# Side chains at the interface between an antibody and ribosomal protein bS6

The target sequence came from small ribosomal subunit protein bS6 of Chloroflexota: MLIQPAPRIRPYELMVVLDPDLSPEQLDQTIERIKGVITSNGGQIQEVIPWGRRRFCYPIRKKMEGHYVLMRAEMPAPATASLERTLRITEEVLRHLLVRLDED

The starting binder was this antibody Fv: VH: QVQLVQSGAEVKKPGASVKVSCKAFGYNFLKRYMHWVRQAPGQGLEWVGWIFPELDITNYAQKFQGRVTMTRDTSISTAYMELSRLRSDDTAVYYCARSRPTDPEREIWGQGTMVTVSS VL: DIQMTQSPSSVSASVGDRVTIACRASESVSKNLNWYQQRPGKAPQLLIYAASSLRSGVPSRFSGSGSGTDFTLTINSLQPEDFATYYCQQYRSPTFTFGGGTKLEIK

Predicted starting complex, target first:
């Protein structure tokens, strides 16, 4: 029985750039942890596109490349805050970008 | 109004470089991929690469790796494509286009820039 | 880079005809496939994204289908403004390759 409105669900694109030195197993585990943060906070993963290793224009933490993974997800606002916080403290994540898709 | 305005036509000799600009209006330049696509006269579309302006992340087609550089100036919302060691088969119209990989619904193209490479 | 092969390279048709254009990827692209229309002297325009979703403002006579490696664009009841060149493009990999194009000519 729902007598309070749930937070509005919005579409997002998340790009994560992961440490190039991760083993294939570590890479998979990190991707699954990120997906878990989204789903455990009321989000739903729509698509995951593993773009692979790509070079940076400038070094990030003395690394010249990283594993790029693109995710499309739908999630409530509380999930985005939790996700952003988690990504900032995750050592395997060199960079992330979260963009809301339903605006210009 | 969202639009992309490109620099004017260029004539270059083989071995030279060209730098084409693409100025963005009416949207958050930092938050959208900018693609470069070329089309030789009478030929099909050829994807050259993209840049994500906020992170300065680039990706180039294998064919252009080592010859193309994509940059941007965030203070004037402008993307650039520079192609070096030009040869006659680089003669083409070069387009910039705004896109997002998972929602291309909001895709917009520039007017194109003709680059002619001749001896 | 993923290769995209279109067929036919050109087709002649009359107003009112049904036209089908094929696109094949060298490896699975799931549903990450766009269709573009390009009129002579103009920039390309996106018609269909995600293999089958029509962009806003695109007439319903256009439809896309397919997943994986085999895709089709269908135009039902061809109109005079539909005579153009059509391109598929994959975005499964970050190297967004186009097909070679299919030129649709008036008979």
């Amino acid at each position: 029985m729902l007598i309070q409105p749930a937070p509005r669900i919005r579409p997002y694109e998340l790009m994560v750039v992961l440490d190039p030195d991760l083993s294939p197993e570590q890479l998979d585990q990190t991707i699954e942890r990120i997906k878990g943060v989204i789903t455990s906070n009321g989000g739903q993963i729509q698509e995951v596109i593993p773009w692979g290793r790509r070079r940076f224009c400038y070094p990030i933490r003395k690394k010249m490349e990283g594993h790029y993974v693109l995710m499309r997800a739908e999630m409530p606002a509380p999930a985005t805050a939790s996700l952003e916080r988690t990504l900032r403290i995750t050592e395997e994540v060199l960079r992330h970008l979260l963009v809301r898709l339903d605006e210009d | 109004q969202v639009q992309l305005v490109q620099s004017g036509a260029e004539v270059k000799k083989p071995g030279a470089s060209v730098k084409v600009s693409c100025k963005a209006f009416g949207y958050n330049f930092l938050k959208r991929y900018m693609h470069w696509v070329r089309q030789a006269p009478g030929q099909g579309l050829e994807w050259v690469g993209w840049i994500f302006p906020e992170l300065d992340i680039t990706n180039y087609a294998q064919k252009f790796q080592g010859r193309v550089t994509m940059t941007r100036d965030t203070s004037i919302s402008t993307a650039y494509m520079e192609l070096s060691r030009l040869r006659s088969d680089d003669t083409a119209v070069y387009y910039c286009a705004r896109s997002r990989p998972t929602d291309p619904e909001r895709e917009i193209w520039g007017q194109g820039t003709m680059v002619t490479v001749s001896s | 880079d993923i290769q995209m092969t279109q067929s036919p390279s050109s087709v002649s048709a009359s107003v009112g005809d049904r036209v089908t254009i094929a696109c094949r990827a060298s490896e699975s692209v799931s549903k990450n496939l766009n269709w573009y229309q390009q009129r002579p002297g103009k920039a390309p325009q996106l018609l269909i994204y995600a293999a089958s979703s029509l962009r806003s403002g695109v007439p319903s006579r256009f439809s896309g289908s397919g997943s994986g490696t085999d895709f089709t664009l269908t135009i039902n009841s061809l109109q005079p403004e539909d005579f153009a060149t059509y391109y598929c493009q994959q975005y499964r990999s970050p190297t967004f390759t186009f097909g070679g194009g299919t030129k649709l000519e008036i008979k």

The site lay across the target's beta strands and adjoining loops. Target Met15, Trp51, Leu70 and Leu97 offered a hydrophobic surface, accompanied by charges at Glu13, Glu47, Arg72 and Asp104. Nothing was tested at the bench: every structure and outcome was computed. Numbering ran sequentially along each chain, without an antibody scheme, and each variant was compared with its parent, the best design up to that point.

## 1. Heavy-chain 31, light-chain 92 and 94

The first variant combined heavy-chain lysine 31 to valine, light-chain arginine 92 to tyrosine and light-chain proline 94 to phenylalanine. Predicted engagement of the target waned. The lysine had rested against target Leu97 and Val99, and the proline against target Trp51 and Arg54. No reliable pose emerged, and no single substitution could be blamed.

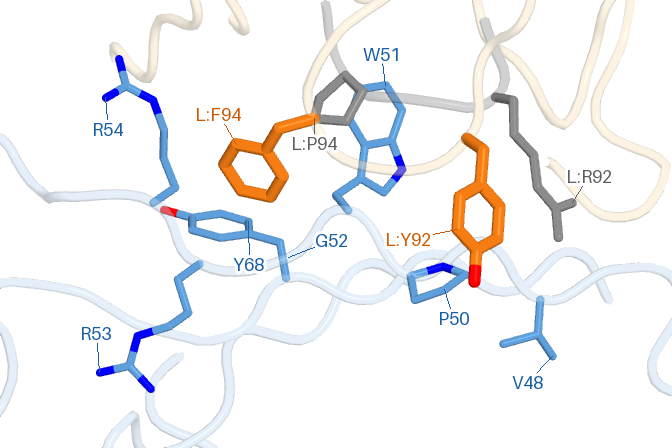
Light-chain positions 92 and 94 are shown with the old arginine and proline in gray, the new tyrosine and phenylalanine in orange, and target residues including Trp51 and Arg54 in blue. Throughout, dashed lines are the polar contacts of just the one model drawn; only those that persist from model to model count as bonds in the text.

## 2. Heavy-chain 56

With heavy-chain aspartate 56 to asparagine, modelled binding paralleled the parent's, and the parent was kept. The aspartate had only grazed target Cys57 and Tyr58, and asparagine grazed just Cys57, suggesting that the charge contributed little.

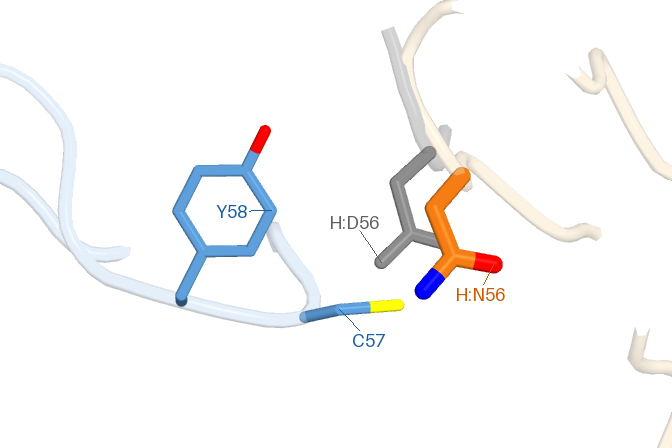
Heavy-chain aspartate 56 to asparagine is shown beside target Cys57 and Tyr58.

## 3. Heavy-chain 57

Heavy-chain isoleucine 57 to leucine was predicted to leave the antibody about as able to bind. Leucine kept the contact with target Tyr68 and also reached Met15, while heavy-chain Leu55 lost its backbone hydrogen bond to target Arg95. Either hydrophobic shape seemed acceptable, and isoleucine stayed.

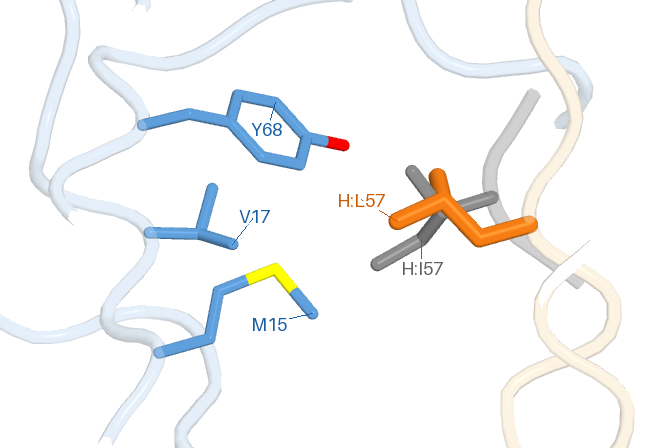
Heavy-chain isoleucine 57 to leucine is shown with target Met15, Val17 and Tyr68.

## 4. Heavy-chain 58 and 102, light-chain 93

Next came heavy-chain threonine 58 to tyrosine, heavy-chain threonine 102 to asparagine and light-chain serine 93 to asparagine. Computed engagement weakened. Of the original residues, only Thr102 had been closely involved, hydrogen bonding to target Glu13 and leaning on Arg72. That made it a plausible cause, but the substitutions came together and the variant could not be placed with confidence.

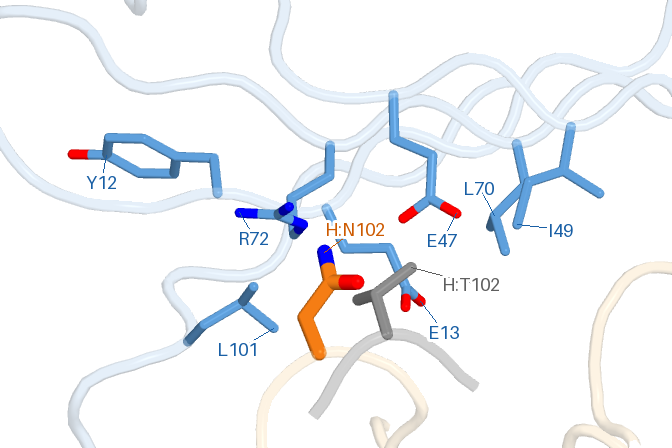
Heavy-chain threonine 102 to asparagine is overlaid on the parent's pose, near target Glu13, Leu70 and Arg72.

## 5. Heavy-chain 55

Heavy-chain leucine 55 to aspartate fell far below the parent in predicted binding. This CDR-H2 leucine had lain against target Arg95 and hydrogen bonded to it through the backbone. An acid might look like a natural partner for arginine, but nonpolar contact probably mattered more here. There was no dependable pose to confirm this.

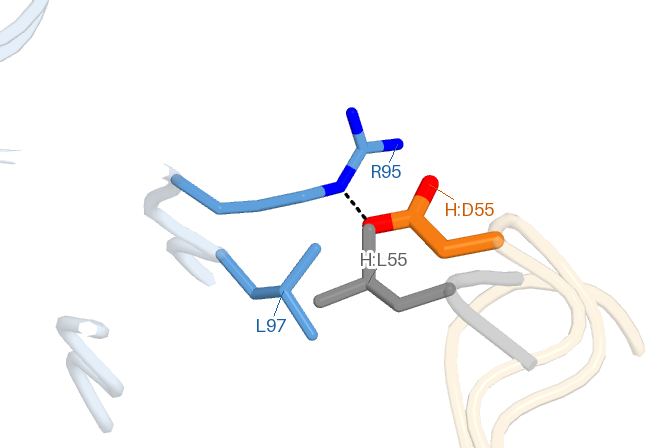
Heavy-chain leucine 55 to aspartate is shown beside target Arg95 and Leu97.

## 6. Light-chain 32

Light-chain asparagine 32 to tyrosine was expected to leave binding much as it was. A hydrogen bond to target Glu47 gave way to packing against Ile49, and light-chain Tyr91 and Arg92 gained hydrogen bonds to target Trp51 and Pro50, respectively. Gains and losses apparently balanced, and the substitution was not retained.

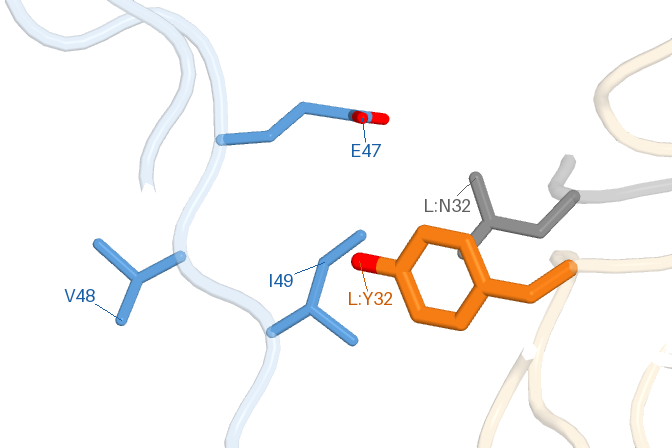
Light-chain asparagine 32 to tyrosine is shown with target Glu47, Val48 and Ile49.

## 7. Heavy-chain 101

With heavy-chain proline 101 to glycine, predicted engagement intensified, and this variant became the parent. Glycine gave up proline's packing against target Trp51 and Leu70, but polar contacts formed elsewhere. Heavy-chain Arg100 made a salt bridge with target Asp104, the heavy-chain Thr102 backbone bonded to target Glu13, and light-chain Asn32 bonded to target Arg72. Removing the rigid ring may have let CDR-H3 settle more favorably.

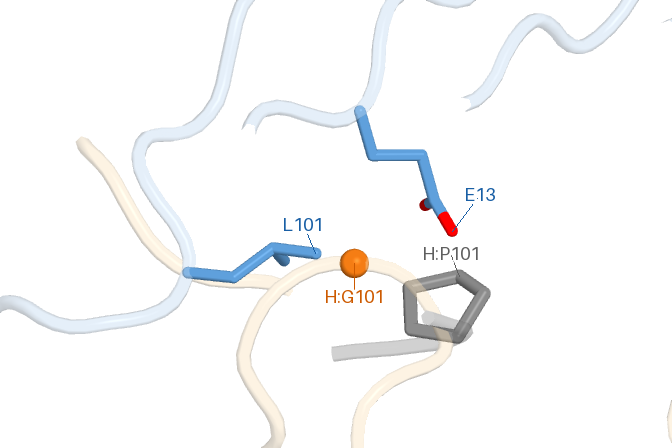
Heavy-chain proline 101 to glycine is shown near target Glu13 and Leu101, with the old binder overlaid on the new pose.

## 8. Heavy-chain 100

Heavy-chain arginine 100 to aspartate greatly underperformed the parent in modelled binding. Besides pairing with target Asp104, the arginine had hydrogen bonded to the backbone of target Leu101 and Glu103. The new pose was uncertain, but a short acid would probably lose that reach and be repelled by the target's acidic tail.

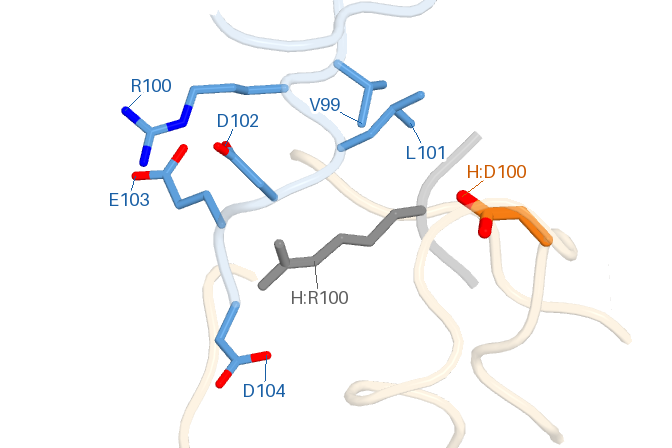
Heavy-chain arginine 100 to aspartate is overlaid on the parent's pose, beside target Val99 through Asp104.

## 9. Heavy-chain 27, light-chain 92 and 94

Together, heavy-chain tyrosine 27 to lysine, light-chain arginine 92 to isoleucine and light-chain proline 94 to methionine were predicted to leave the antibody far less able to bind. Position 27 remained peripheral, position 92 loosened its hold on target Ile49 and Trp51, and methionine kept target Trp51 while exchanging Arg54 for Met15. Heavy-chain Asn59 also lost its hydrogen bond to target Arg54, and heavy-chain Arg98 its salt bridge to target Asp104. The individual effects could not be separated.

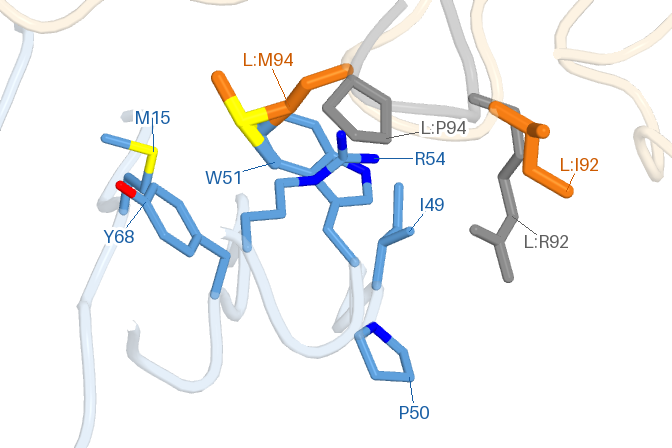
Light-chain arginine 92 to isoleucine and proline 94 to methionine are shown with target Met15, Ile49, Trp51 and Arg54.

## 10. Light-chain 32

With light-chain asparagine 32 to histidine, computed engagement declined. In this parent, asparagine bridged target Glu47 and Arg72, whereas histidine held only Glu47. Heavy-chain Thr102 also lost its bonds to target Glu13, so the ring may have disturbed a polar network shared between the chains.

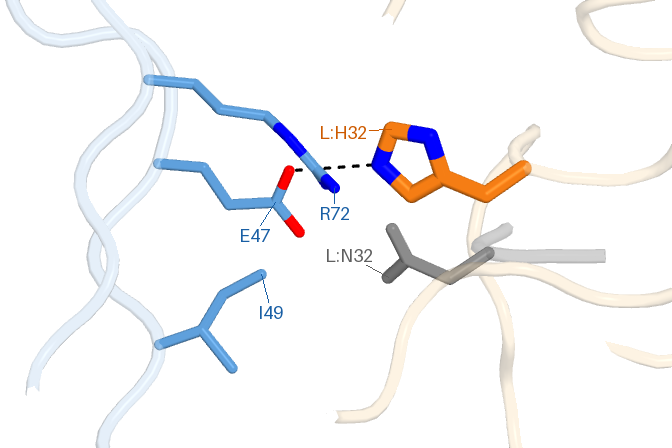
Light-chain asparagine 32 to histidine is shown beside target Glu47, Ile49 and Arg72.

## 11. Heavy-chain 52

Heavy-chain phenylalanine 52 to isoleucine far outperformed the parent in predicted binding and was carried forward. The ring had touched target Leu97 and Val99. Isoleucine kept only Leu97, while heavy-chain Ile57 gained contact with target Ile60. A smaller hydrophobic residue perhaps seated CDR-H2 better, although some polar contacts to the target's tail disappeared, and the contacts alone did not explain so large a gain.

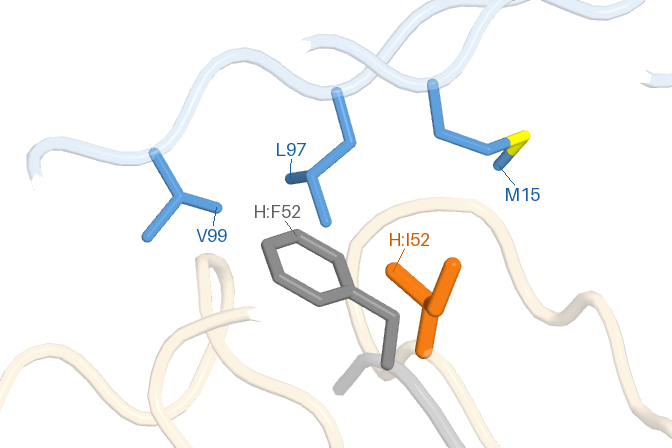
Heavy-chain phenylalanine 52 to isoleucine is shown with target Met15, Leu97 and Val99.

## 12. Heavy-chain 102

Heavy-chain threonine 102 to valine was expected to leave the antibody less able to bind. Valine has nearly the same shape, and it preserved both the packing against target Trp51 and Leu70 and the backbone bond to Glu13. It could not supply the hydroxyl's hydrogen bonds to target Glu13 and Arg72, which likely explained the difference.

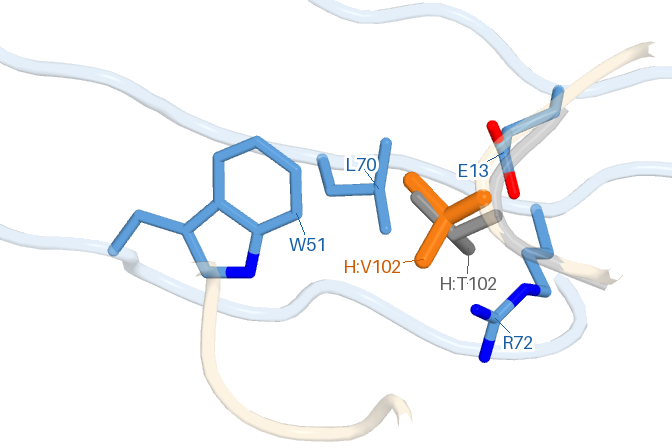
Heavy-chain threonine 102 to valine is shown among target Glu13, Trp51, Leu70 and Arg72.

## 13. Light-chain 91

After light-chain tyrosine 91 to proline, predicted engagement persisted essentially unchanged. Tyrosine had merely brushed target Arg72, and proline made no lasting contact, so there was apparently little to lose. The parent was kept.

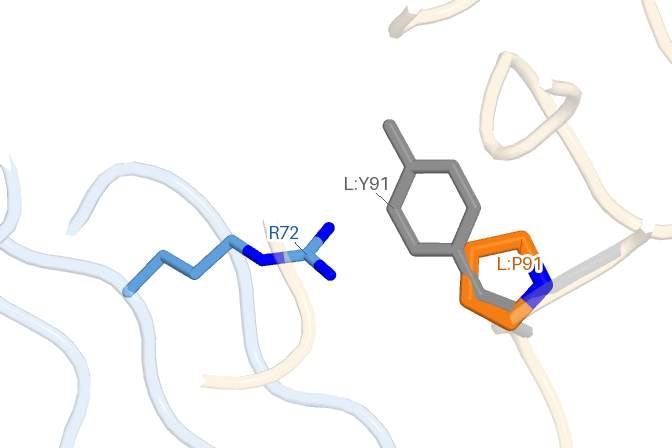
Light-chain tyrosine 91 to proline is shown near target Arg72.

## 14. Heavy-chain 52

Heavy-chain isoleucine 52 to asparagine trailed far behind the parent in computed binding. Asparagine scarcely reached target Leu97, and heavy-chain Tyr33 lost its contact there too. Heavy-chain Asp56 lost a backbone bond to target Tyr58, and heavy-chain Ile57 its packing against target Ile60. Although similar in size to isoleucine, the polar residue seemed poorly suited to this hydrophobic patch.

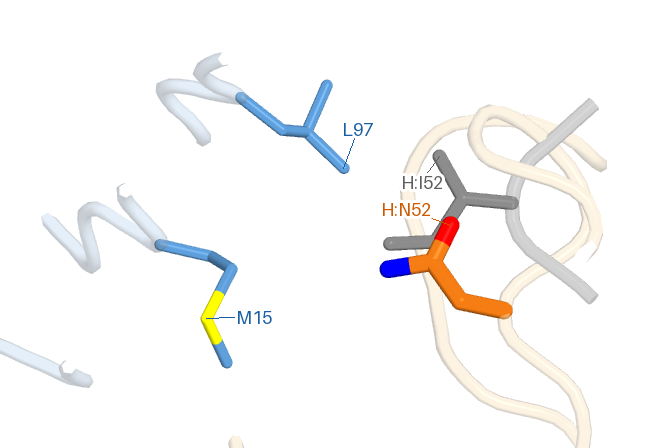
Heavy-chain isoleucine 52 to asparagine is shown beside target Met15 and Leu97.

## 15. Heavy-chain 33, 59 and 102

The heavy-chain substitutions tyrosine 33 to glutamine, asparagine 59 to tyrosine and threonine 102 to tyrosine were predicted to leave the antibody much less able to bind. The pose shifted. Position 33 left target Leu97, position 59 lost its hydrogen bond to target Arg54, and position 102 still bonded to target Glu13 but no longer lay against Trp51 and Leu70. Any of these losses could have contributed.

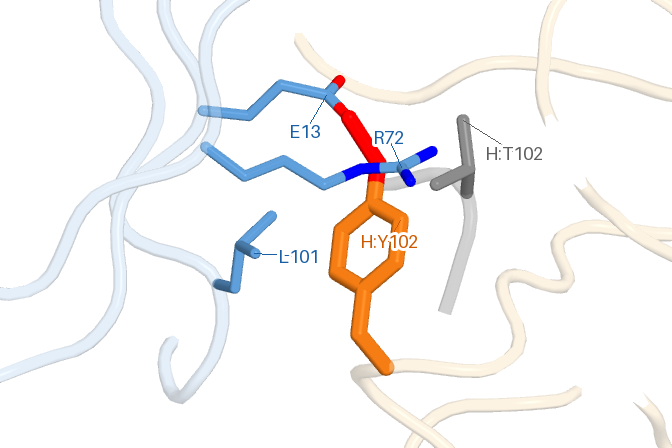
Heavy-chain threonine 102 to tyrosine is shown near target Glu13, Arg72 and Leu101, with the old binder overlaid on the new pose.

## 16. Heavy-chain 32 and 103, light-chain 92

This variant joined heavy-chain arginine 32 to serine, heavy-chain aspartate 103 to serine and light-chain arginine 92 to isoleucine. Modelled engagement strengthened, and all three passed into the parent. Heavy-chain Ser103 made a backbone hydrogen bond to target Glu13 and touched Leu101, while heavy-chain Arg100 gained a salt bridge to target Glu103. Heavy-chain Ser32 gave up a bond to the backbone of target Asp104, and light-chain Ile92 preserved the contacts with target Ile49 and Trp51. Removing an acid near target Glu13 may have eased repulsion, though no variant isolated that effect.

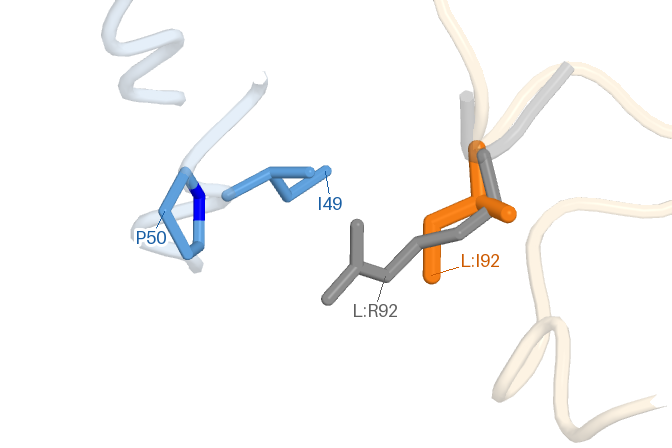
Light-chain arginine 92 to isoleucine is shown beside target Ile49 and Pro50.

## 17. Light-chain 32

Light-chain asparagine 32 to aspartate roughly matched the parent in predicted binding. Aspartate formed a salt bridge with target Arg72 but brought a negative charge close to target Glu47. Attraction and repulsion plausibly cancelled, and asparagine stayed.

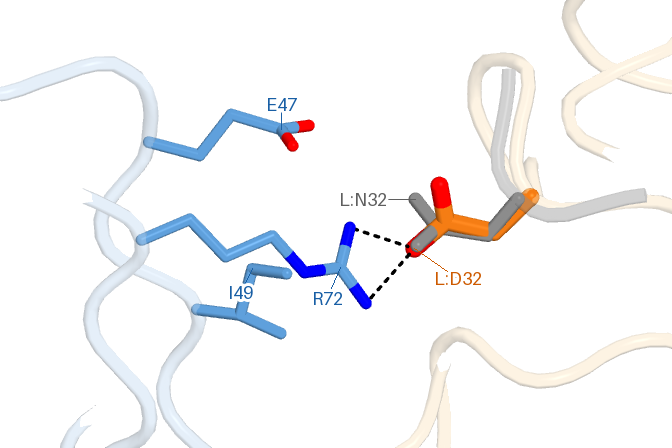
Light-chain asparagine 32 to aspartate is shown with target Glu47, Ile49 and Arg72.

## What the predictions favored

The best design overall had this sequence: VH: QVQLVQSGAEVKKPGASVKVSCKAFGYNFLKSYMHWVRQAPGQGLEWVGWIIPELDITNYAQKFQGRVTMTRDTSISTAYMELSRLRSDDTAVYYCARSRGTSPEREIWGQGTMVTVSS VL: DIQMTQSPSSVSASVGDRVTIACRASESVSKNLNWYQQRPGKAPQLLIYAASSLRSGVPSRFSGSGSGTDFTLTINSLQPEDFATYYCQQYISPTFTFGGGTKLEIK

It differed from the start by heavy-chain Ser32, Ile52, Gly101 and Ser103 and light-chain Ile92. Its predicted binding was far better, and its interface was modelled with confidence.

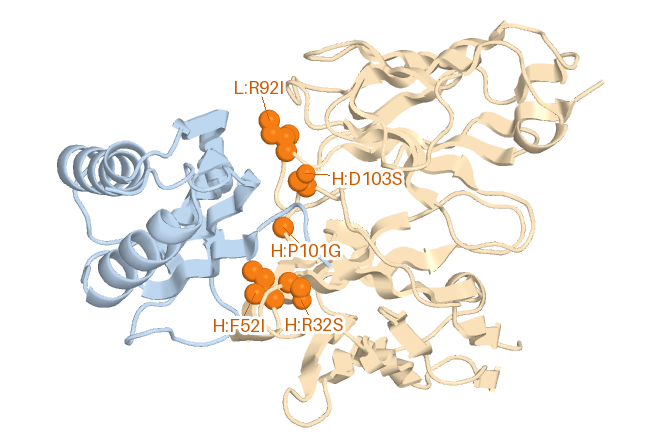
The whole final complex is shown with the target in pale blue, the binder in pale orange and the side chains that differ from the start as orange spheres.

Along the target's strands, the predictions favored aliphatic side chains: heavy-chain Ile52 against target Leu97, heavy-chain Leu55 against target Arg95, and isoleucine or leucine at heavy-chain 57 against target Tyr68. Heavy-chain Tyr33 helped cover target Leu97, while heavy-chain Trp50 and light-chain Pro94 covered target Trp51.

In the heavy chain's CDR-H3, they favored a long positive residue at 100 facing the acidic tail, flexible glycine at 101, and threonine's hydroxyl at 102 for target Glu13 and Arg72. A small neutral residue at heavy-chain 103 had support only in combination. At light-chain 32, asparagine bridged target Glu47 and Arg72, and no replacement tried did better.

The choices to avoid, by these predictions, were acids at heavy-chain 55 or 100, a polar amide at heavy-chain 52, loss of the hydroxyl at heavy-chain 102 and histidine at light-chain 32. Larger residues at light-chain 94 also warranted caution, although they were never tried alone.